Engineer: What surface does this minibinder cover on its target, a DUF3846 domain-containing protein from Bacillota?

Target: MKCLLIRPGQQPEEAVISDDLQSIQRFLGGPVEAIPFSLDWAAILSNANGPFHEEAEPNRVHKGEMIYGPFLVVGAARTRYKSLNAEQMERYKDMFRLDGDGE

Starting binder: SVRIVIRPAKRAIRFLEEFRDNIEAVYYLADFYYQEAKKYLSVPSVSQEAIRRFIAILNTFLSKYTDDPEIARRNLDDLLRALRDLVEELEQ

Predicted structure:
Amino acid sequence: MKCLLIRPGQQPEEAVISDDLQSIQRFLGGPVEAIPFSLDWAAILSNANGPFHEEAEPNRVHKGEMIYGPFLVVGAARTRYKSLNAEQMERYKDMFRLDGDGE
Amino acid sequence: SVRIVIRPAKRAIRFLEEFRDNIEAVYYLADFYYQEAKKYLSVPSVSQEAIRRFIAILNTFLSKYTDDPEIARRNLDDLLRALRDLVEELEQ
């Protein structure tokens, strides 16, 4: 699935990953915690254990919560994850863009 | 552990409160958390009593689907009360 990958200290990048939960868990390094974007059919996928590990690197704040380590932004159908569309991709790149020279 | 239930339950309460006047959003959020919670059934490191109770609370609300705003608000109030009670019990 076509998604957005956001690593600590890095600009959002487009990525293609498998949509199965086991592959996502291996990529994130732990159980998946999913945080929905309301009515946009999209979600943040992060390592659910991130807040409990001292070595976990702070990444972004979303709705007053710190997300630790790398996370994904994916499309979210009722029972499965799916690719982001082009409009979602641009919106979430803008949302999670780090400031700098305003690229 | 019960942490895997407490965090999403607390987040669900906050999001449901934020969108309480939007029936579509409320049912989307409840269904989202229901589907996510089901992924932890039979996962040994997760309290099966806690996760099944979380699922049952969400399923009760989802089974009463309605497009009537008044009934949906009453059902949402019941859902929020049940989720808060669950969190309080798990945090003891």

Analyst: The binder's first two helices lie across a target strand running from V32 to P36 and the loop after it. Around these sit the target's F52, K63, E65, R78 and Y81. All structures and binding effects here are computed predictions, not experimental results.

Engineer: With the starting design as the baseline, what does E18→D in the binder's first helix do?

Analyst: Predicted affinity is essentially unchanged. E18 forms a salt bridge with the target's K63, while the shorter aspartate makes no lasting contact, so that bridge seems dispensable. The baseline stays.

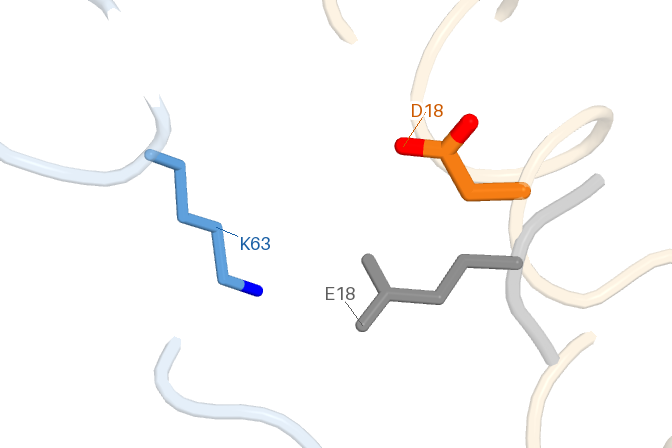
E18→D beside target K63, with the old side chain gray, the new one orange and target residues blue. Dashes in these pictures mark polar contacts in a single prediction; a bond that most other predictions lack is treated as absent in the text.

Engineer: And L29→R, in the second helix?

Analyst: Predicted affinity decreases sharply, so it is dropped. Leucine rests against the target's P36, and with arginine the binder has no reliable placement. A long, charged chain probably suits that nonpolar contact poorly.

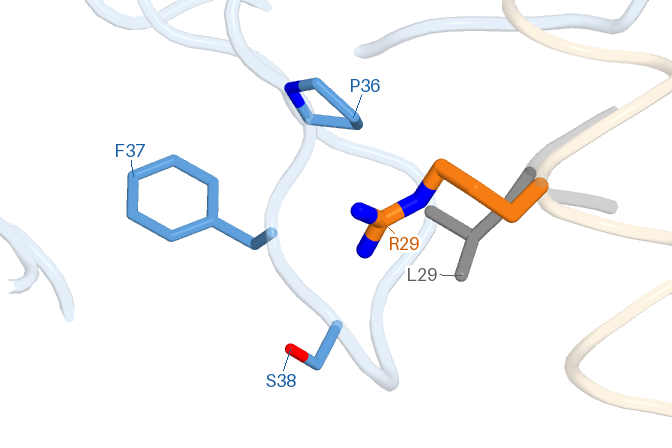
L29→R with target P36, F37 and S38.

Engineer: What about R11→V together with F32→K?

Analyst: The pair comes out far behind in the prediction and is discarded. R11 bridges to the target's E33 and E65, and F32 lies against its A34, P36 and A43. The variant has no trustworthy pose. Lost charge pairing or lysine on a nonpolar patch could each be responsible.

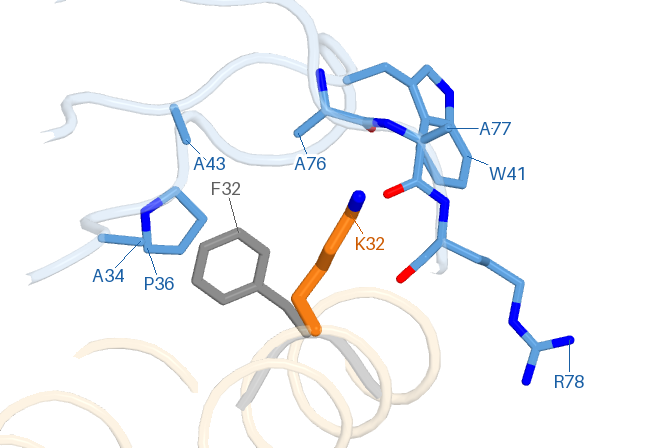
F32→K, laid onto the earlier design's pose, near target A34, P36, W41 and A43.

Engineer: How do A25→I and E36→F fare together?

Analyst: Their predicted effect is negative, and neither is kept. A25 touches the target's L39, while E36 meets its A34 and hydrogen-bonds to Y81. Isoleucine adds bulk and phenylalanine cannot make that bond, but the variant's placement is uncertain and the two effects cannot be separated.

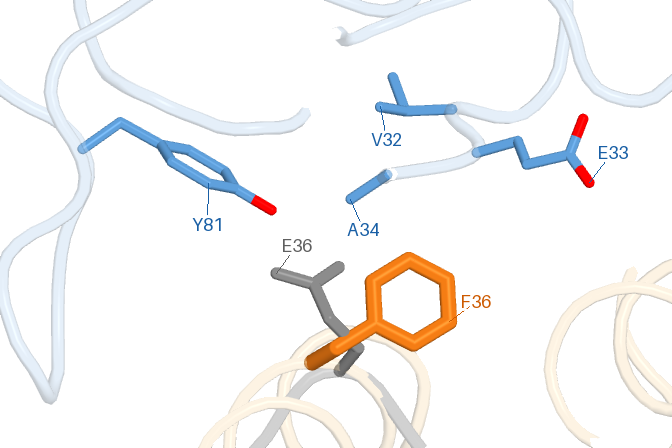
E36→F with target V32, E33, A34 and Y81.

Engineer: What happens with F15→L?

Analyst: It comes out level in the prediction, leaving the baseline in place. Phenylalanine spans the target's I35, P36 and K63, whereas leucine retains only P36. A smaller hydrophobic group apparently suffices in this part of the first helix.

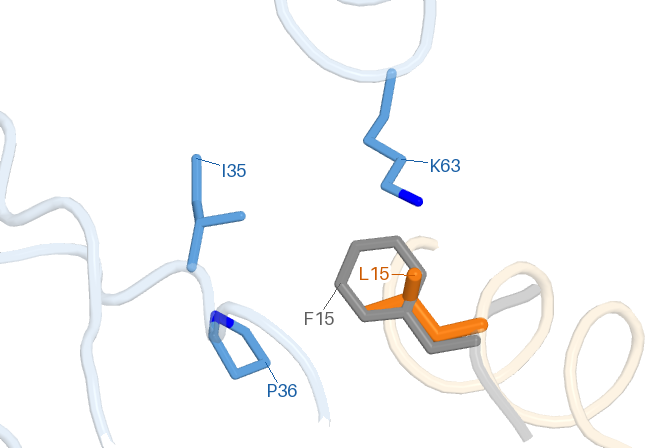
F15→L with target I35, P36 and K63.

Engineer: And R7→Y combined with Y28→F?

Analyst: They are predicted to destabilize the complex greatly, and are set aside. R7 pairs with the target's E33 and leans on F52, while Y28 lies against its W41. No dependable pose emerges. The missing charge, the missing hydroxyl or both may matter.

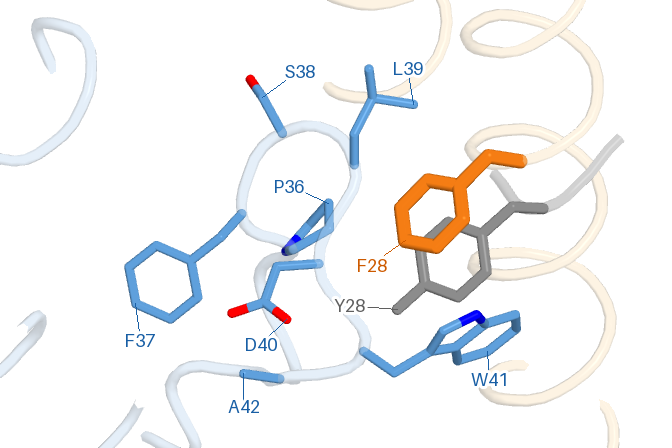
Y28→F beside the target stretch from P36 to A42.

Engineer: What does Y28→I with F32→L give?

Analyst: A large decrease in predicted affinity, so the baseline holds. The aromatic rings facing the target's W41 and its patch around P36 become smaller aliphatic groups, and the pose becomes uncertain. Hydrophobicity alone may be insufficient, though neither substitution is isolated.

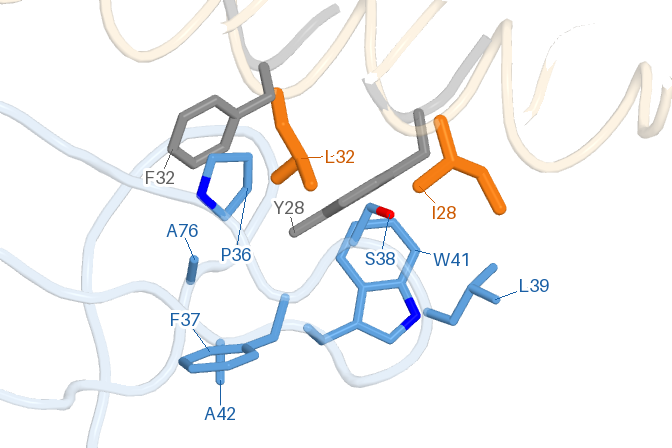
F32→L and Y28→I near target P36, L39, W41 and A76.

Engineer: How about D31→F?

Analyst: It falls behind in the prediction and is not adopted. This second-helix aspartate forms a salt bridge with the target's R78. Phenylalanine cannot pair with that charge, which may explain why the binder has no clear placement.

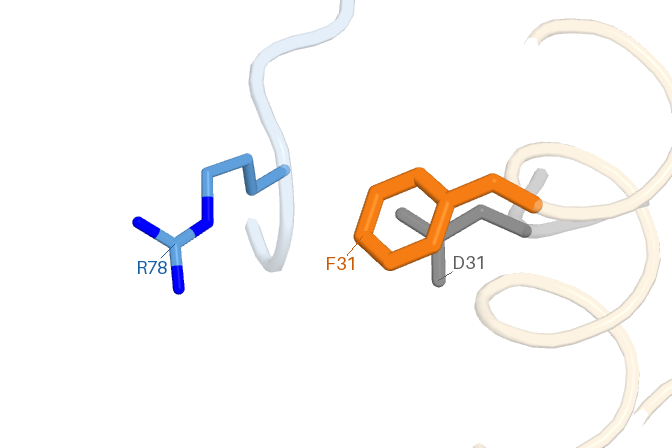
D31→F beside target R78.

Engineer: What does R11→H do?

Analyst: The predicted effect is neutral, so arginine stays. Histidine gives up the salt bridges to the target's E33 and E65, but still touches I35 and hydrogen-bonds to E65. The binder's R7 also gains a bridge to E65, perhaps compensating.

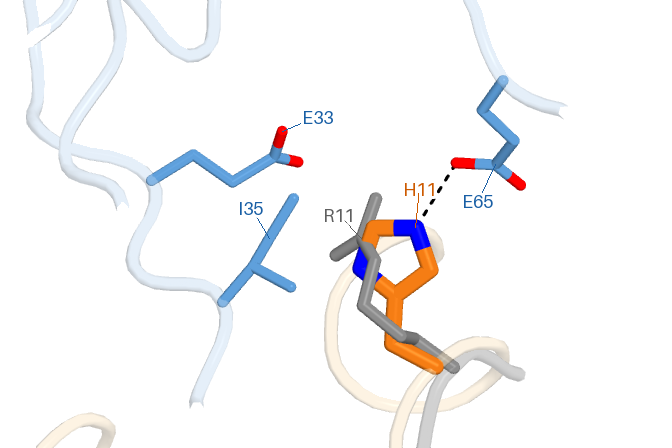
R11→H with target E33, I35 and E65.

Engineer: And K39→R?

Analyst: Predicted affinity hardly moves, and the baseline is unchanged. Late in the second helix, lysine hydrogen-bonds to the target's Y81. Arginine lies against that ring and bonds to the backbone of target T79 instead, apparently an even trade.

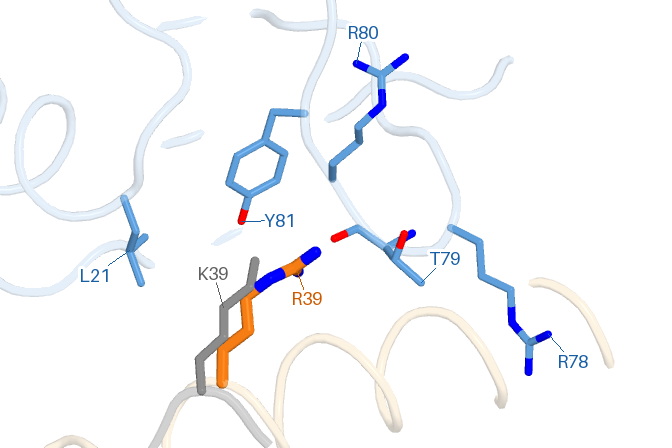
K39→R with target L21, R78, T79 and Y81.

Engineer: What follows from F32→Y?

Analyst: Predicted affinity decreases steeply, so phenylalanine remains. The tyrosine variant has no convincing pose, though it adds only a hydroxyl. The target's nonpolar patch of A34, P36 and A43 probably offers that group neither room nor a partner.

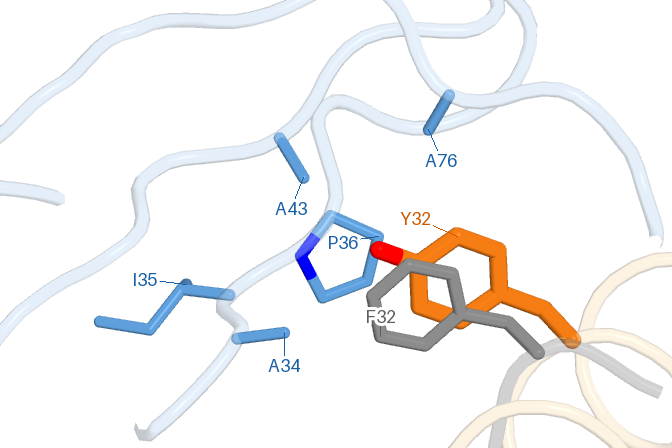
F32→Y with target A34, I35, P36, A43 and A76.

Engineer: How does K39→V compare?

Analyst: It is predicted to destabilize the complex and is left out. Valine cannot supply lysine's hydrogen bond to the target's Y81, and the pose is unresolved. Since arginine is tolerated, reach and a polar, positive tip seem useful here.

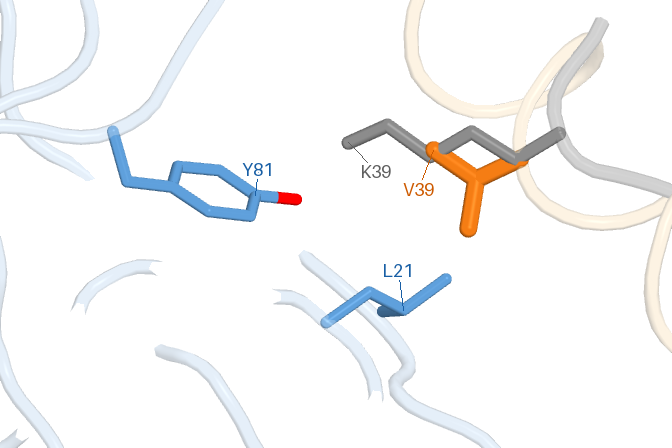
K39→V with target L21 and Y81.

Engineer: What about Y40→L?

Analyst: Predicted affinity increases greatly, making this the new baseline. Tyrosine hydrogen-bonds to the backbone of the target's V32, which leucine only grazes. However, the binder's K39 now rests on target Y81, and its V43 on target P31. Removing the bulky ring may let this end of the helix settle better.

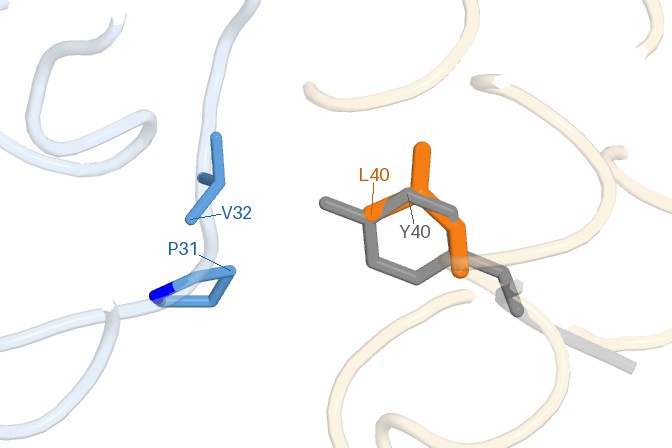
Y40→L with target P31 and V32.

Engineer: On that baseline, what does V43→L do?

Analyst: The predicted effect is strongly negative, so valine stays. This loop residue moves from the target's P31 to its L21. Meanwhile, binder K39 loses its own contact with L21, and binder A25 leaves target L39. The larger side chain seems to shift the binder.

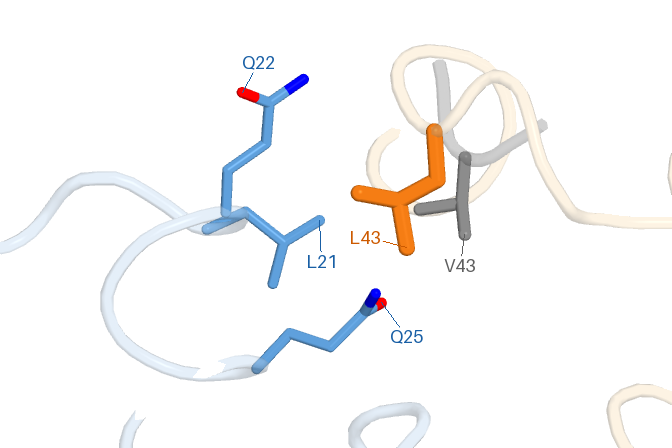
V43→L near target L21, Q22 and Q25, with the old binder laid onto the new pose.

Engineer: And I4→A?

Analyst: It comes out well behind in the prediction, a large loss, and is dropped. Early in the first helix, isoleucine only brushes the target's P31, A48 and N49, and alanine holds no contact. The binder's R7, K39 and V43 also lose target P51, L21 and P31 respectively, suggesting that isoleucine helps seat the whole binder.

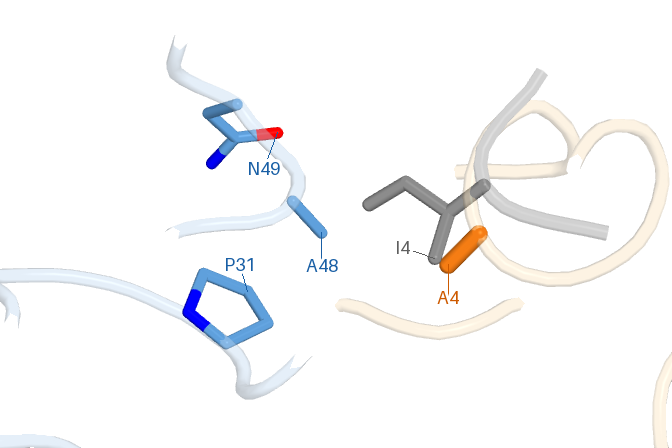
I4→A with target P31, A48 and N49.

Engineer: What is the result of F19→E?

Analyst: It is predicted to stabilize the complex and joins the baseline. Phenylalanine sits against the target's S38, which glutamate scarcely reaches. Elsewhere, binder R14 gains packing with target E65, binder E24 with target L39, and binder Y28 bonds to the backbone of target W41. A polar residue may suit this edge better.

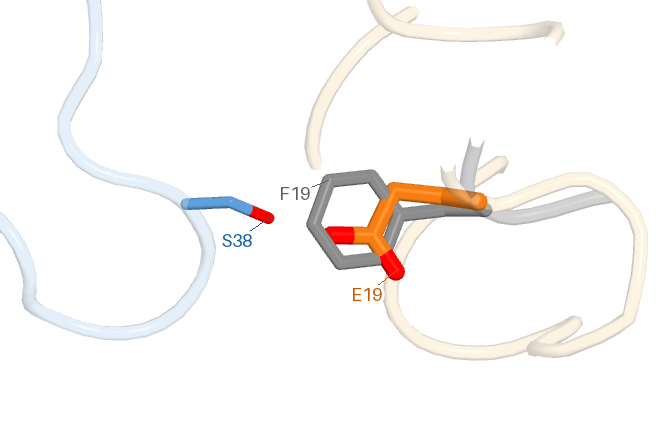
F19→E beside target S38.

Engineer: How does P8→A fare?

Analyst: The predicted effect is positive, and it is carried forward. Neither residue has a persistent target contact, but proline disrupts helical hydrogen bonding, so alanine may regularize the first helix. The binder's I4, R7 and L29 gain contacts with target A48, E65 and S38 respectively, although its R14 loses packing against E65.

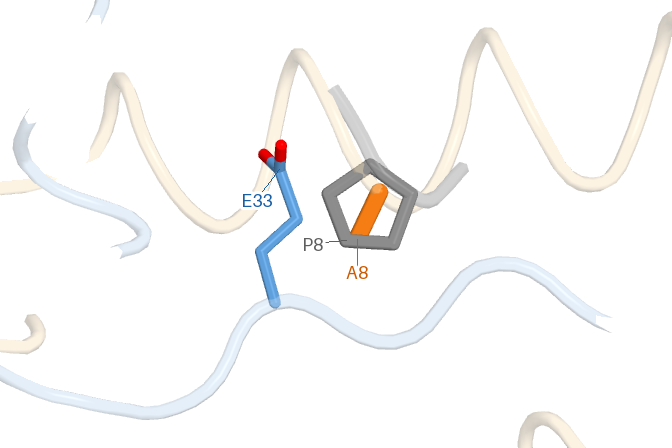
P8→A near target E33.

Engineer: And I23→P with Y33→H?

Analyst: Together they come out ahead in the prediction and become the baseline. Position 23 stays off the target, and histidine touches the target's P36 as tyrosine does, so these contacts do not explain the gain. Proline can suit the start of a helix, but neither substitution can be credited alone.

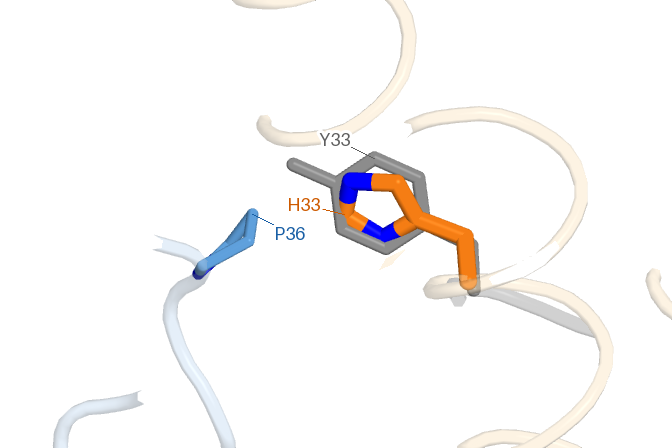
Y33→H beside target P36.

Engineer: Which design is best overall?

Analyst: The one carrying P8→A, F19→E, I23→P, Y33→H and Y40→L. Its predicted affinity is far above the starting design's, and its interface is modelled with confidence.

Final binder: SVRIVIRAAKRAIRFLEEERDNPEAVYYLADFHYQEAKKLLSVPSVSQEAIRRFIAILNTFLSKYTDDPEIARRNLDDLLRALRDLVEELEQ

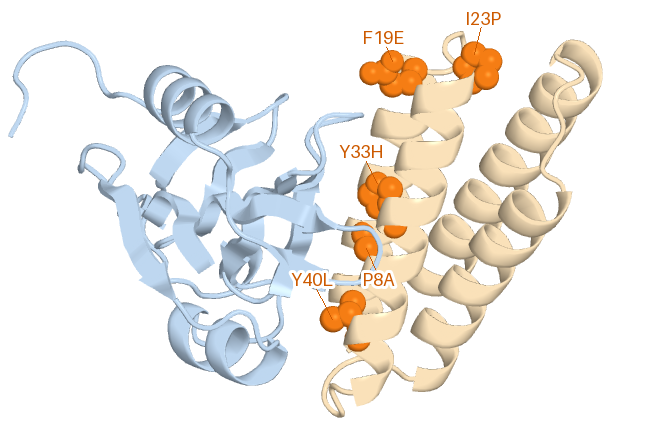
The final complex, with the target pale blue, the binder pale orange and side chains that differ from the start as orange spheres.

Engineer: What does this target want from a binder?

Analyst: The predictions favor a closely fitted nonpolar center, with binder F32 and L29 on the patch around target P36. Binder Y28 lies along the target's loop near W41, though its role is never tested alone. Binder I4 and V43, both beside target P31, appear sensitive to size.

Around that center, they favor an acidic residue at binder position 31 for target R78, and lysine or arginine at 39 for target Y81. Binder R7, R11 and R14 face the target's E33 and E65, with histidine acceptable at 11. Binder positions 15 and 18 tolerate shorter side chains of similar chemistry.

They also favor leucine over tyrosine at binder position 40, glutamate over phenylalanine at 19, and alanine over proline at 8, each apparently helping other residues meet the target. The changes to avoid in the binder are arginine at 29, a hydroxyl on the ring at 32, phenylalanine at 31, a short nonpolar residue at 39, more bulk at 43 and less at 4.